The target was an addiction module toxin.

Target sequence: MLTIKYTKQFKKSLKKMTRQGKDLNKLFEIVSLLKSKHAIPKKNRDHALQGRYRGTIGVRELHIEPDWLLVYQIIDDELVLILVDTGSHSDLF

Starting antibody Fv, with heavy (HC) and light (LC) chains each numbered sequentially: VH: EVQLVESGGGLVQPGGSLRLSCAASGFTLSDYSMNWVRQAPGKGLEWVSWIFDITGSTYYADSVKGRFTISRDNAKNSLSLQMNSLRDEDTAVYYCARDFGAWIPDPMDVWGQGTTVTVSS VL: DIQMTQSPSSVSASVGDRVTITCRASQGIYNHLAWYQQKPGKAPKFLIYAASSLASGVPSRFSGSGSGTDFTLTISSLQPEDFATYYCLQYQGHPSTFGGGTKVEIK

Backbone model:
């Protein structure tokens, strides 16, 4: 089990997704899999980002929906899951 | 010391309304997701409602959806449950409970003592 | 919704007995299962989270195991203060759901 932490930006972006009517249950389910280190379904297209994301290396991305992304990082030696940001492709990239 | 105290229970006629309150002390209520859980006489525990700490989004059991409203008042450090259109099957002890962690959904680690709601003709 | 089937509904036991209680989930919940103890007239007490992790202050005679759909709470040597009703709670899916409870009573 990983300890969940999230950035101020993630919190702000998640409030935006809620105002847009996004179904938070989809996010809850995916984060539960990440927290317990279970395999992510193929449909979510989980993958490592190449290079830096906003100055940070080792960041991953998955799709909650086709244009609703979760950007996250796992710090294995600290047993920490960091929820970095969420939103559309244009919001994040 | 972390504490939750429920109040506002009582006797009410079917179709009536009642508002439960839950006062939190020893922690900031809005930093945690919060729950209402009920238990009918001689029965098991039933989750009723949840409010997500990050967004304030609210969730309800199907049995109460449309009739009950969970809310929080950050200035009073309190949680509320507005119960409308009450039915005999809503008779229960109502507990407020705090989620263990800062994430969704977590088990509930701190519970109040409960307040009793009786819906009777 | 995820259904939790808890068994047995009751068990009669003596002090010193080993007591085993099970919960089964209607779908996989990984290790997202908690156990609670409740005495008459009291609020539930948090015992175990993540299927097997003891909450603070819980005696070591309590243990939990399982993953996926099948979970077990074990009391290795029943004490007088352990006569209570025990509930499992799944917290994988929203809404969270409780099992029906298991009453542990004195023989």
């Amino acid at each position: 089990m990983l300890t969940i932490k999230y950035t101020k930006q993630f919190k702000k972006s998640l409030k935006k997704m809620t105002r847009q009517g996004k179904d938070l249950n989809k996010l809850f389910e995916i984060v539960s899999l990440l927290k317990s280190k279970h395999a992510i379904p193929k449909k979510n297209r989980d993958h490592a980002l190449q290079g830096r994301y906003r100055g940070t290396i080792g960041v991953r991305e998955l799709h909650i929906e086709p244009d609703w992304l979760l950007v996250y990082q796992i710090i294995d030696d600290e047993l920490v899951l960091i929820l970095v940001d969420t939103g559309s492709h244009s919001d994040l990239f | 010391e972390v504490q939750l105290v429920e109040s506002g229970g009582g006797l009410v006629q079917p179709g009536g309304s009642l508002r439960l309150s839950c006062a939190a002390s020893g922690f900031t209520l809005s930093d945690y997701s919060m729950n209402w859980v009920r238990q009918a006489p001689g029965k098991g525990l039933e989750w009723v409602s949840w409010i997500f700490d990050i967004t304030g989004s609210t969730y309800y059991a199907d049995s109460v959806k449309g009739r009950f409203t969970i809310s929080r008042d950050n200035a009073k450090n309190s949680l509320s449950l507005q119960m409308n259109s009450l039915r005999d099957e809503d008779t229960a002890v109502y507990y407020c409970a705090r989620d263990f962690g800062a994430w969704i959904p977590d088990p509930m680690d701190v519970w109040g003592q409960g307040t009793t709601v009786t819906v009777s003709s | 919704d995820i259904q939790m089937t808890q068994s047995p509904s009751s068990v009669s036991a003596s002090v010193g007995d080993r007591v085993t209680i099970t919960c089964r989930a209607s779908q996989g919940i990984y290790n997202h299962l908690a156990w609670y103890q409740q005495k008459p007239g009291k609020a539930p007490k948090f015992l175990i989270y993540a299927a097997s992790s003891l909450a603070s202050g819980v005696p070591s005679r309590f243990s939990g195991s399982g993953s996926g759909t099948d979970f077990t709470l074990t009391i290795s040597s029943l004490q007088p203060e352990d006569f209570a009703t025990y509930y499992c709670l799944q917290y994988q899916g929203h809404p969270s759901t409780f099992g029906g409870g298991t009453k542990v009573e004195i023989k």

All structures and binding outcomes described here were computed by a model, and none was measured.

## Step 1: HC F52H

The replacement F52H in CDR-H2 made binding less likely, by the model. HC Phe52 had rested against target Leu14, Leu24 and Phe28, and the variant could not be placed reliably. In this background, the smaller, more polar histidine probably covered that hydrophobic patch less well. The starting design remained the baseline.

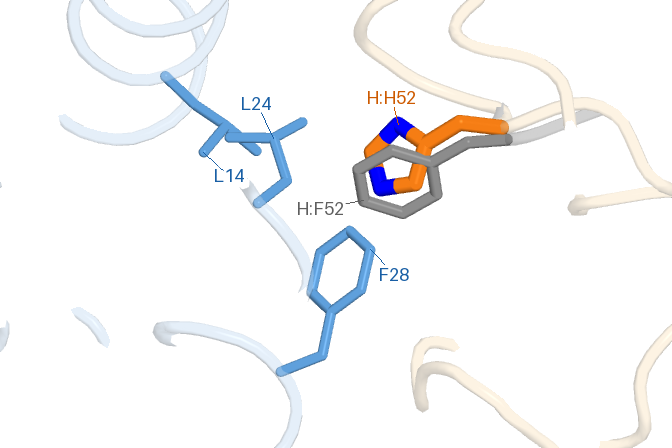
HC F52H with target Leu14, Leu24 and Phe28; in close-ups the old side chain is gray, the new one orange and target residues blue. These views use one predicted model apiece and draw its polar contacts as dashes; the text counts only contacts that most of the models share.

## Step 2: LC H32M

With H32M in CDR-L1, the predicted likelihood of binding was essentially unchanged. Methionine lay against target Ser32 as histidine had, and an added contact between HC Trp103 and target Tyr6 brought no evident benefit. The replacement was not kept.

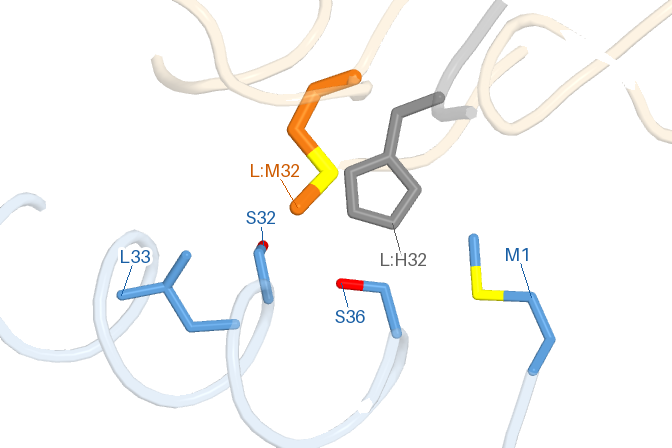
LC H32M with target Met1, Ser32, Leu33 and Ser36.

## Step 3: HC W103V

W103V in CDR-H3 gave a design that the model found far more likely to bind. Tryptophan had touched target Ile4, Val31 and Leu83. Valine kept Ile4 and Leu83 and exchanged Val31 for Tyr6, while HC Ile104 gained a contact with target Ser32. A compact, branched side chain may fit these strand residues better and let the loop settle. This became the baseline.

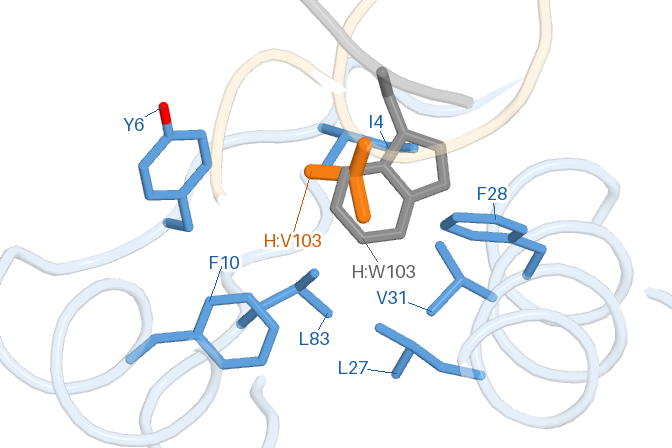
HC W103V among target Ile4, Tyr6, Val31 and Leu83.

## Step 4: HC P105Y + LC N31F

Pairing P105Y in CDR-H3 with N31F in CDR-L1 made binding far less likely in the prediction. HC Pro105 had leaned on target Phe28. Tyrosine kept that contact, reached target Ser32 and formed hydrogen bonds involving Phe28, Glu29 and Lys35. LC Phe31 covered target Met1, Ser36 and His38, where asparagine had only grazed the first two.

However, HC Val103 lost target Leu83, HC Ile104 lost target Ser32, and LC His32 lost its hydrogen bond to target Ser36. The added bulk seems to have displaced a better arrangement, and the baseline stood.

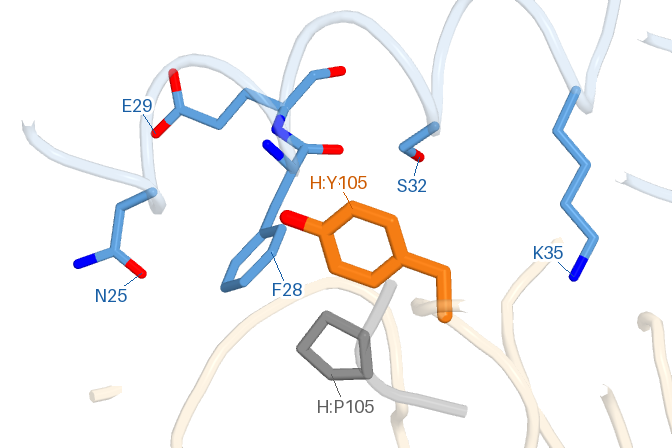
HC P105Y beside target Phe28, Glu29, Ser32 and Lys35.

## Step 5: HC V103W + HC I104S

By the model, V103W + I104S in CDR-H3 left the antibody much less likely to bind. The restored tryptophan spread across target Ile4, Phe10, Leu27, Phe28, Val31 and Leu83. Serine only brushed target Phe28, whereas HC Ile104 had engaged Ile4, Phe28, Val31 and Ser32. The hydrogen bond from LC His32 to target Ser36 also disappeared. Since tryptophan alone was already much poorer than valine, the cost of serine could not be separated. Neither was retained.

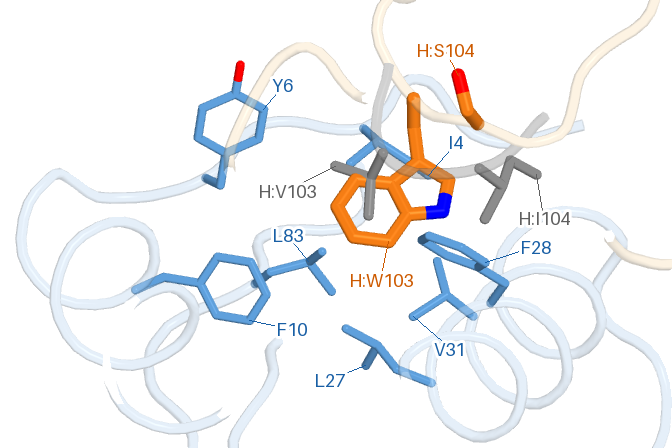
HC V103W + I104S with target Ile4, Phe10, Leu27, Phe28, Val31 and Leu83.

## Step 6: HC D53T + HC Y59L

The CDR-H2 replacements D53T + Y59L lowered the modelled likelihood of binding. HC Asp53 had skimmed target Tyr6 and HC Tyr59 had packed against target Phe28, but neither new residue held a steady contact. LC His32 again lost its bond to target Ser36. Loss of aromatic packing is a plausible cause, although the aspartate may also have mattered. The baseline was unchanged.

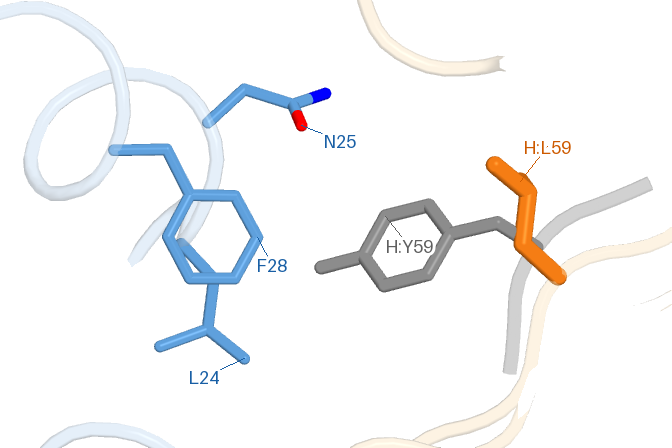
HC Y59L near target Leu24, Asn25 and Phe28.

## Step 7: HC T55E + HC P105G

With T55E in CDR-H2 and P105G in CDR-H3, binding was predicted to be far less likely. HC Thr55 had met target Leu14, Lys15 and Thr18, and HC Pro105 had met target Phe28. No dependable complex emerged for the variant. Glutamate may have brought charge too near the leucine, or glycine may have loosened a loop that proline had restrained. Both were dropped.

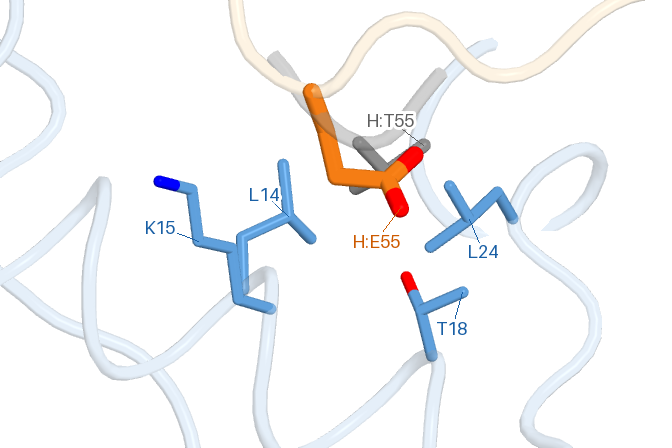
HC T55E with target Leu14, Lys15, Thr18 and Leu24.

## Step 8: HC I54F + HC S57L

The variant carrying I54F + S57L in CDR-H2 was far less likely to bind, according to the model. HC Ile54 had fitted against target Tyr6, Lys11 and Leu14, while HC Ser57 lay at the edge of target Thr18 and Leu24. The new pose was too uncertain to interpret. Both side chains grew, so crowding is one possible reason. The baseline was kept.

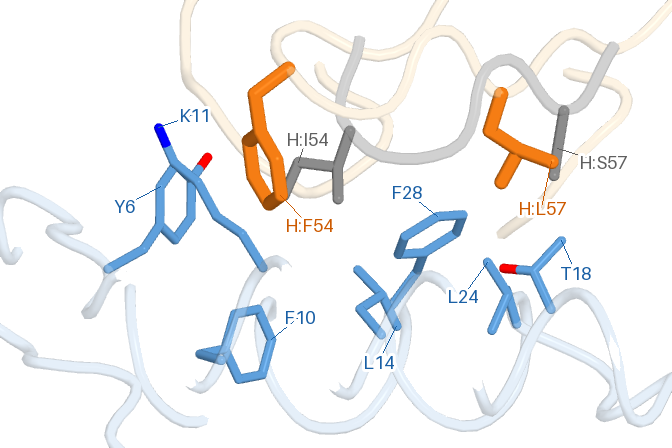
HC I54F + S57L with target Tyr6, Lys11, Leu14, Thr18 and Leu24.

## Step 9: HC F52I + HC V103D

Combining F52I with V103D sharply reduced the computed likelihood of binding. HC Phe52 had covered target Leu14, Leu24 and Phe28, and HC Val103 had covered target Ile4, Tyr6 and Leu83. The variant had no trustworthy placement. Burying a carboxylate at the valine's largely nonpolar site would probably be costly, though the lost aromatic ring could have contributed. The pair was set aside.

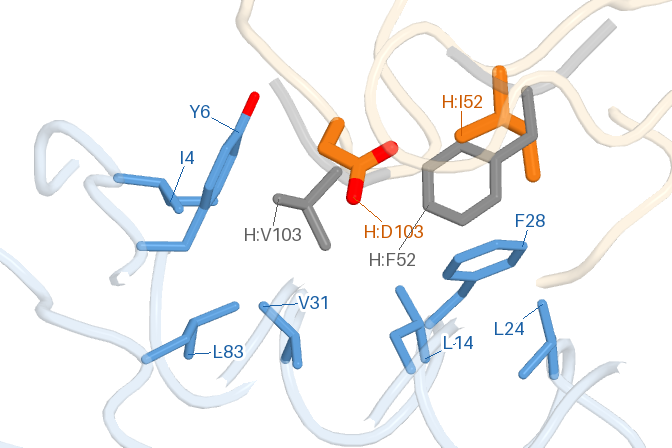
HC F52I + V103D with target Ile4, Tyr6, Leu14, Leu24, Phe28 and Leu83.

## Step 10: HC I54M

On its own, I54M in CDR-H2 yielded a design less likely to bind, by the model. Methionine preserved the isoleucine's contacts with target Tyr6, Lys11 and Leu14 and added Phe10, so the contacts did not explain the decline. A flexible chain may cost more to order than a branched one. HC Ile54 stayed.

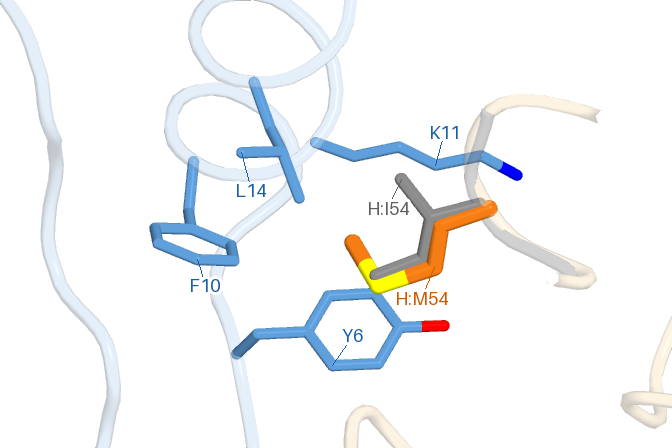
HC I54M against target Tyr6, Phe10, Lys11 and Leu14.

## Step 11: HC Y59N + LC N31Y

After Y59N in CDR-H2 and N31Y in CDR-L1, the model rated binding less likely. HC Asn59 gave up the tyrosine's contact with target Phe28. LC Tyr31 lay more fully on target Met1 and Ser36 than asparagine had and reached His38, but LC His32 lost its hydrogen bond to target Ser36. The new packing apparently did not repay these losses, and neither replacement was carried forward.

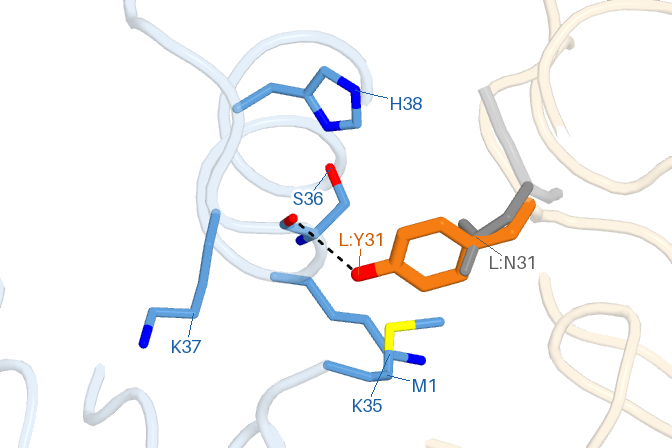
LC N31Y beside target Met1, Ser36 and His38.

## Step 12: HC P105A + LC Y30A

Introducing P105A in CDR-H3 and Y30A in CDR-L1 made predicted binding much less likely. HC Ala105 touched target Ser32 instead of Phe28, and LC Ala30 kept target His38 but no longer reached Leu33.

The surroundings shifted too. HC Ile104 left target Ile4 and Ser32 for packing and a backbone hydrogen bond with Tyr6, HC Val103 lost target Leu83, and LC His94 met target Phe28. This suggested that CDR-H3 had slipped into a poorer position. The baseline held.

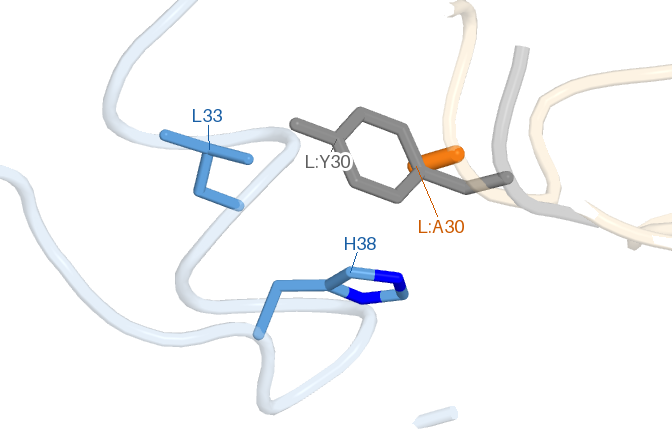
LC Y30A with target Leu33 and His38.

## Step 13: HC D53M

The single replacement D53M in CDR-H2 left the design far less likely to bind in the model. HC Asp53 had made only a glancing contact with target Tyr6, too little to explain the effect, and the variant could not be positioned with confidence. The aspartate may support the loop's shape or complement the target's positive charges. It was retained.

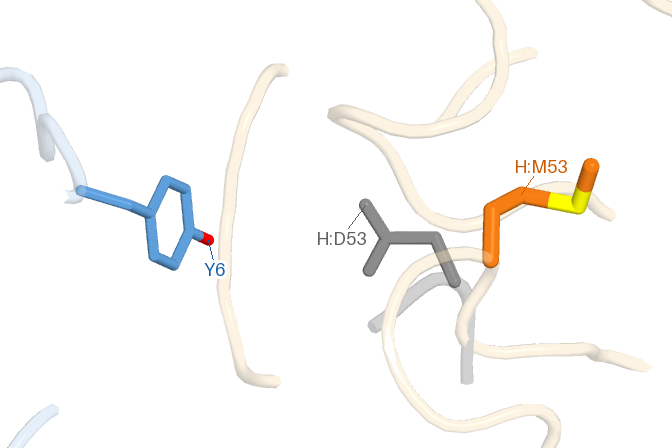
HC D53M near target Tyr6.

## Step 14: LC Y30L + LC Q92L

Together, Y30L in CDR-L1 and Q92L in CDR-L3 made binding more likely, by the model. LC Leu30 packed against target Leu33 and His38 as tyrosine had, and LC Leu92, like glutamine, scarcely reached target Ser32. The unchanged contacts offered no clear explanation. Leucine may match the nonpolar surface at target Leu33 better, but neither replacement was tested alone. Both entered the baseline.

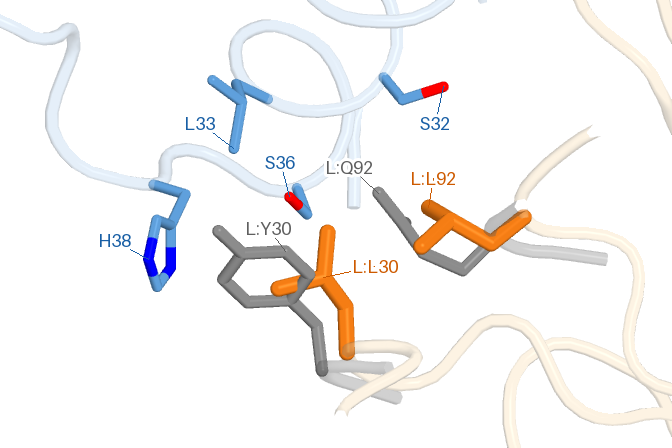
LC Y30L + Q92L with target Ser32, Leu33, Ser36 and His38.

## Step 15: HC F52H + HC A102P

When F52H in CDR-H2 was joined by A102P in CDR-H3, the predicted likelihood of binding rose. HC His52 kept target Phe28 but relinquished Leu14 and Leu24. HC Pro102 sat against target Ile4 and Tyr6, which alanine had only grazed. HC Ile54 also gained target Phe10 and Lys15, and HC Val103 gained target Phe10.

Because F52H alone had been unfavorable in step 1, proline was the likelier source of the gain, perhaps by filling space and stiffening the loop. The background had also changed, however, so this remained an inference. The pair was carried forward.

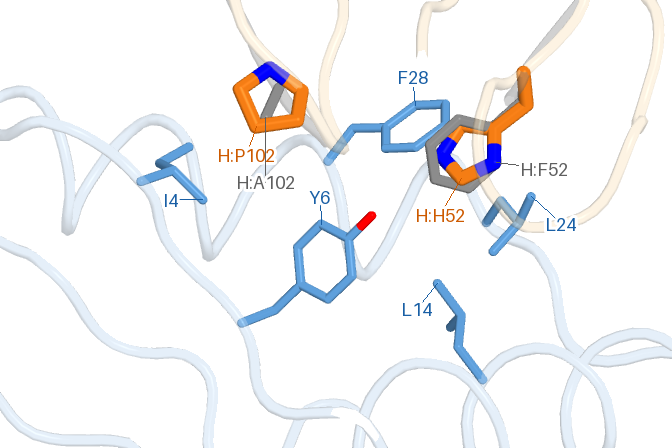
HC F52H + A102P with target Ile4, Tyr6, Leu14, Leu24 and Phe28.

## Step 16: HC T55Y + HC I104T

T55Y in CDR-H2 plus I104T in CDR-H3 produced a variant that the model judged far less likely to bind. HC Tyr55 touched target Leu14, Thr18 and Leu24, as threonine had. HC Thr104 kept target Phe28 and Val31 and hydrogen-bonded to Lys35, but lost Ile4 and Ser32, while HC Val103 lost target Phe10. The polar bond may have been a poor exchange for nonpolar packing, and the tyrosine's bulk could also have hurt. Neither was adopted.

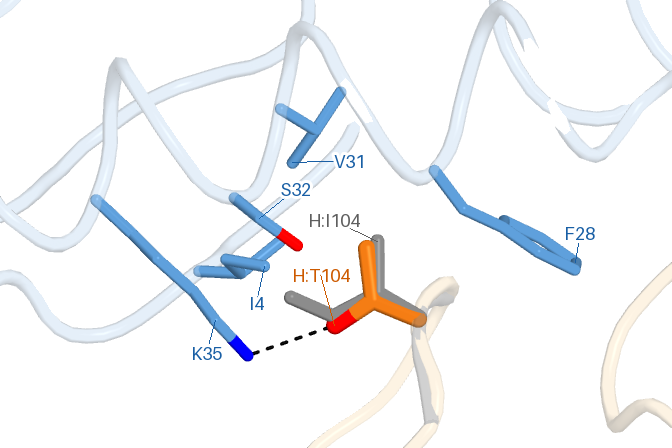
HC I104T among target Ile4, Phe28, Val31, Ser32 and Lys35.

## Step 17: HC H52M + HC I104Y

With H52M + I104Y, binding became far less likely by the model's estimate. HC Met52 touched target Phe28 as histidine had. HC Tyr104 kept the isoleucine's partners and added packing and a hydrogen bond with target Lys35. Yet HC Ile54, Thr55 and Val103 lost target Lys15, Thr18 and Phe10, respectively, suggesting that the large ring or the methionine had unsettled both loops. The baseline stayed as it was.

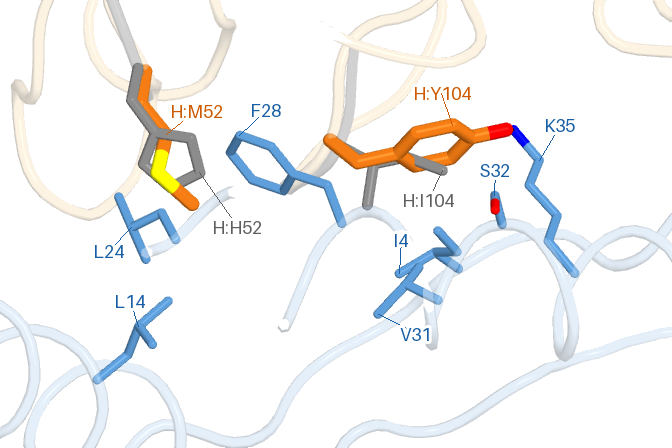
HC H52M + I104Y with target Ile4, Phe28, Val31, Ser32 and Lys35.

## The resulting design

The best design was that of step 15, carrying HC F52H + A102P + W103V and LC Y30L + Q92L. By the model, it was far more likely to bind than the starting antibody, and its interface was predicted with confidence.

Final sequence: VH: EVQLVESGGGLVQPGGSLRLSCAASGFTLSDYSMNWVRQAPGKGLEWVSWIHDITGSTYYADSVKGRFTISRDNAKNSLSLQMNSLRDEDTAVYYCARDFGPVIPDPMDVWGQGTTVTVSS VL: DIQMTQSPSSVSASVGDRVTITCRASQGILNHLAWYQQKPGKAPKFLIYAASSLASGVPSRFSGSGSGTDFTLTISSLQPEDFATYYCLQYLGHPSTFGGGTKVEIK

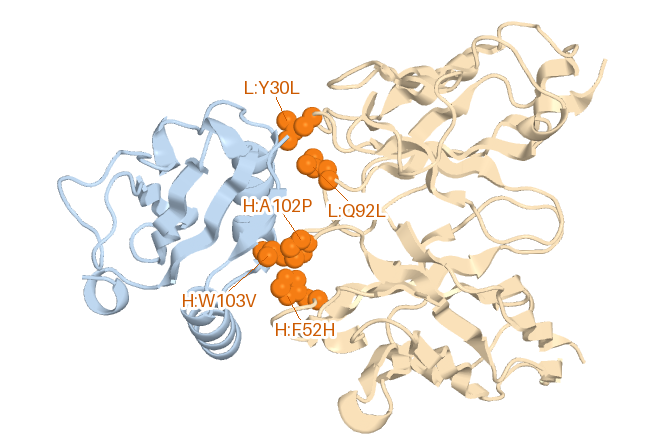
The whole final complex, with the target pale blue, the binder pale orange and side chains that differ from the start as orange spheres.

## What the predictions favored

The predictions favored a compact, nonpolar CDR-H3. HC Pro102 and Val103 covered target Ile4 and Tyr6, with the valine extending to Phe10 and Leu83. HC Ile104 spanned target Ile4, Phe28, Val31 and Ser32, and HC Asp106 formed a salt bridge with target Lys35. Valine in place of tryptophan at HC position 103 was the only gain traced to a single replacement.

Target Phe28 was surrounded by the rings of HC Trp50, His52, Tyr59 and Pro105, while the helix bearing target Leu14 was best served by the modest, branched HC Ile54 and Thr55. HC Asp53 was preferred despite its scant contact. LC Leu30 supplied nonpolar packing at target Leu33 and His38, and the polar LC Asn31 and His32 hydrogen-bonded to target Ser36.

The model disfavored variants with large aromatics at HC positions 103 to 105 or LC position 31, acidic residues at HC 55 or 103, small polar residues at HC 104, or loss of HC Tyr59 or Pro105, although most of that evidence came from paired replacements. Extra contacts repeatedly failed to improve predicted binding when they came at the expense of existing ones.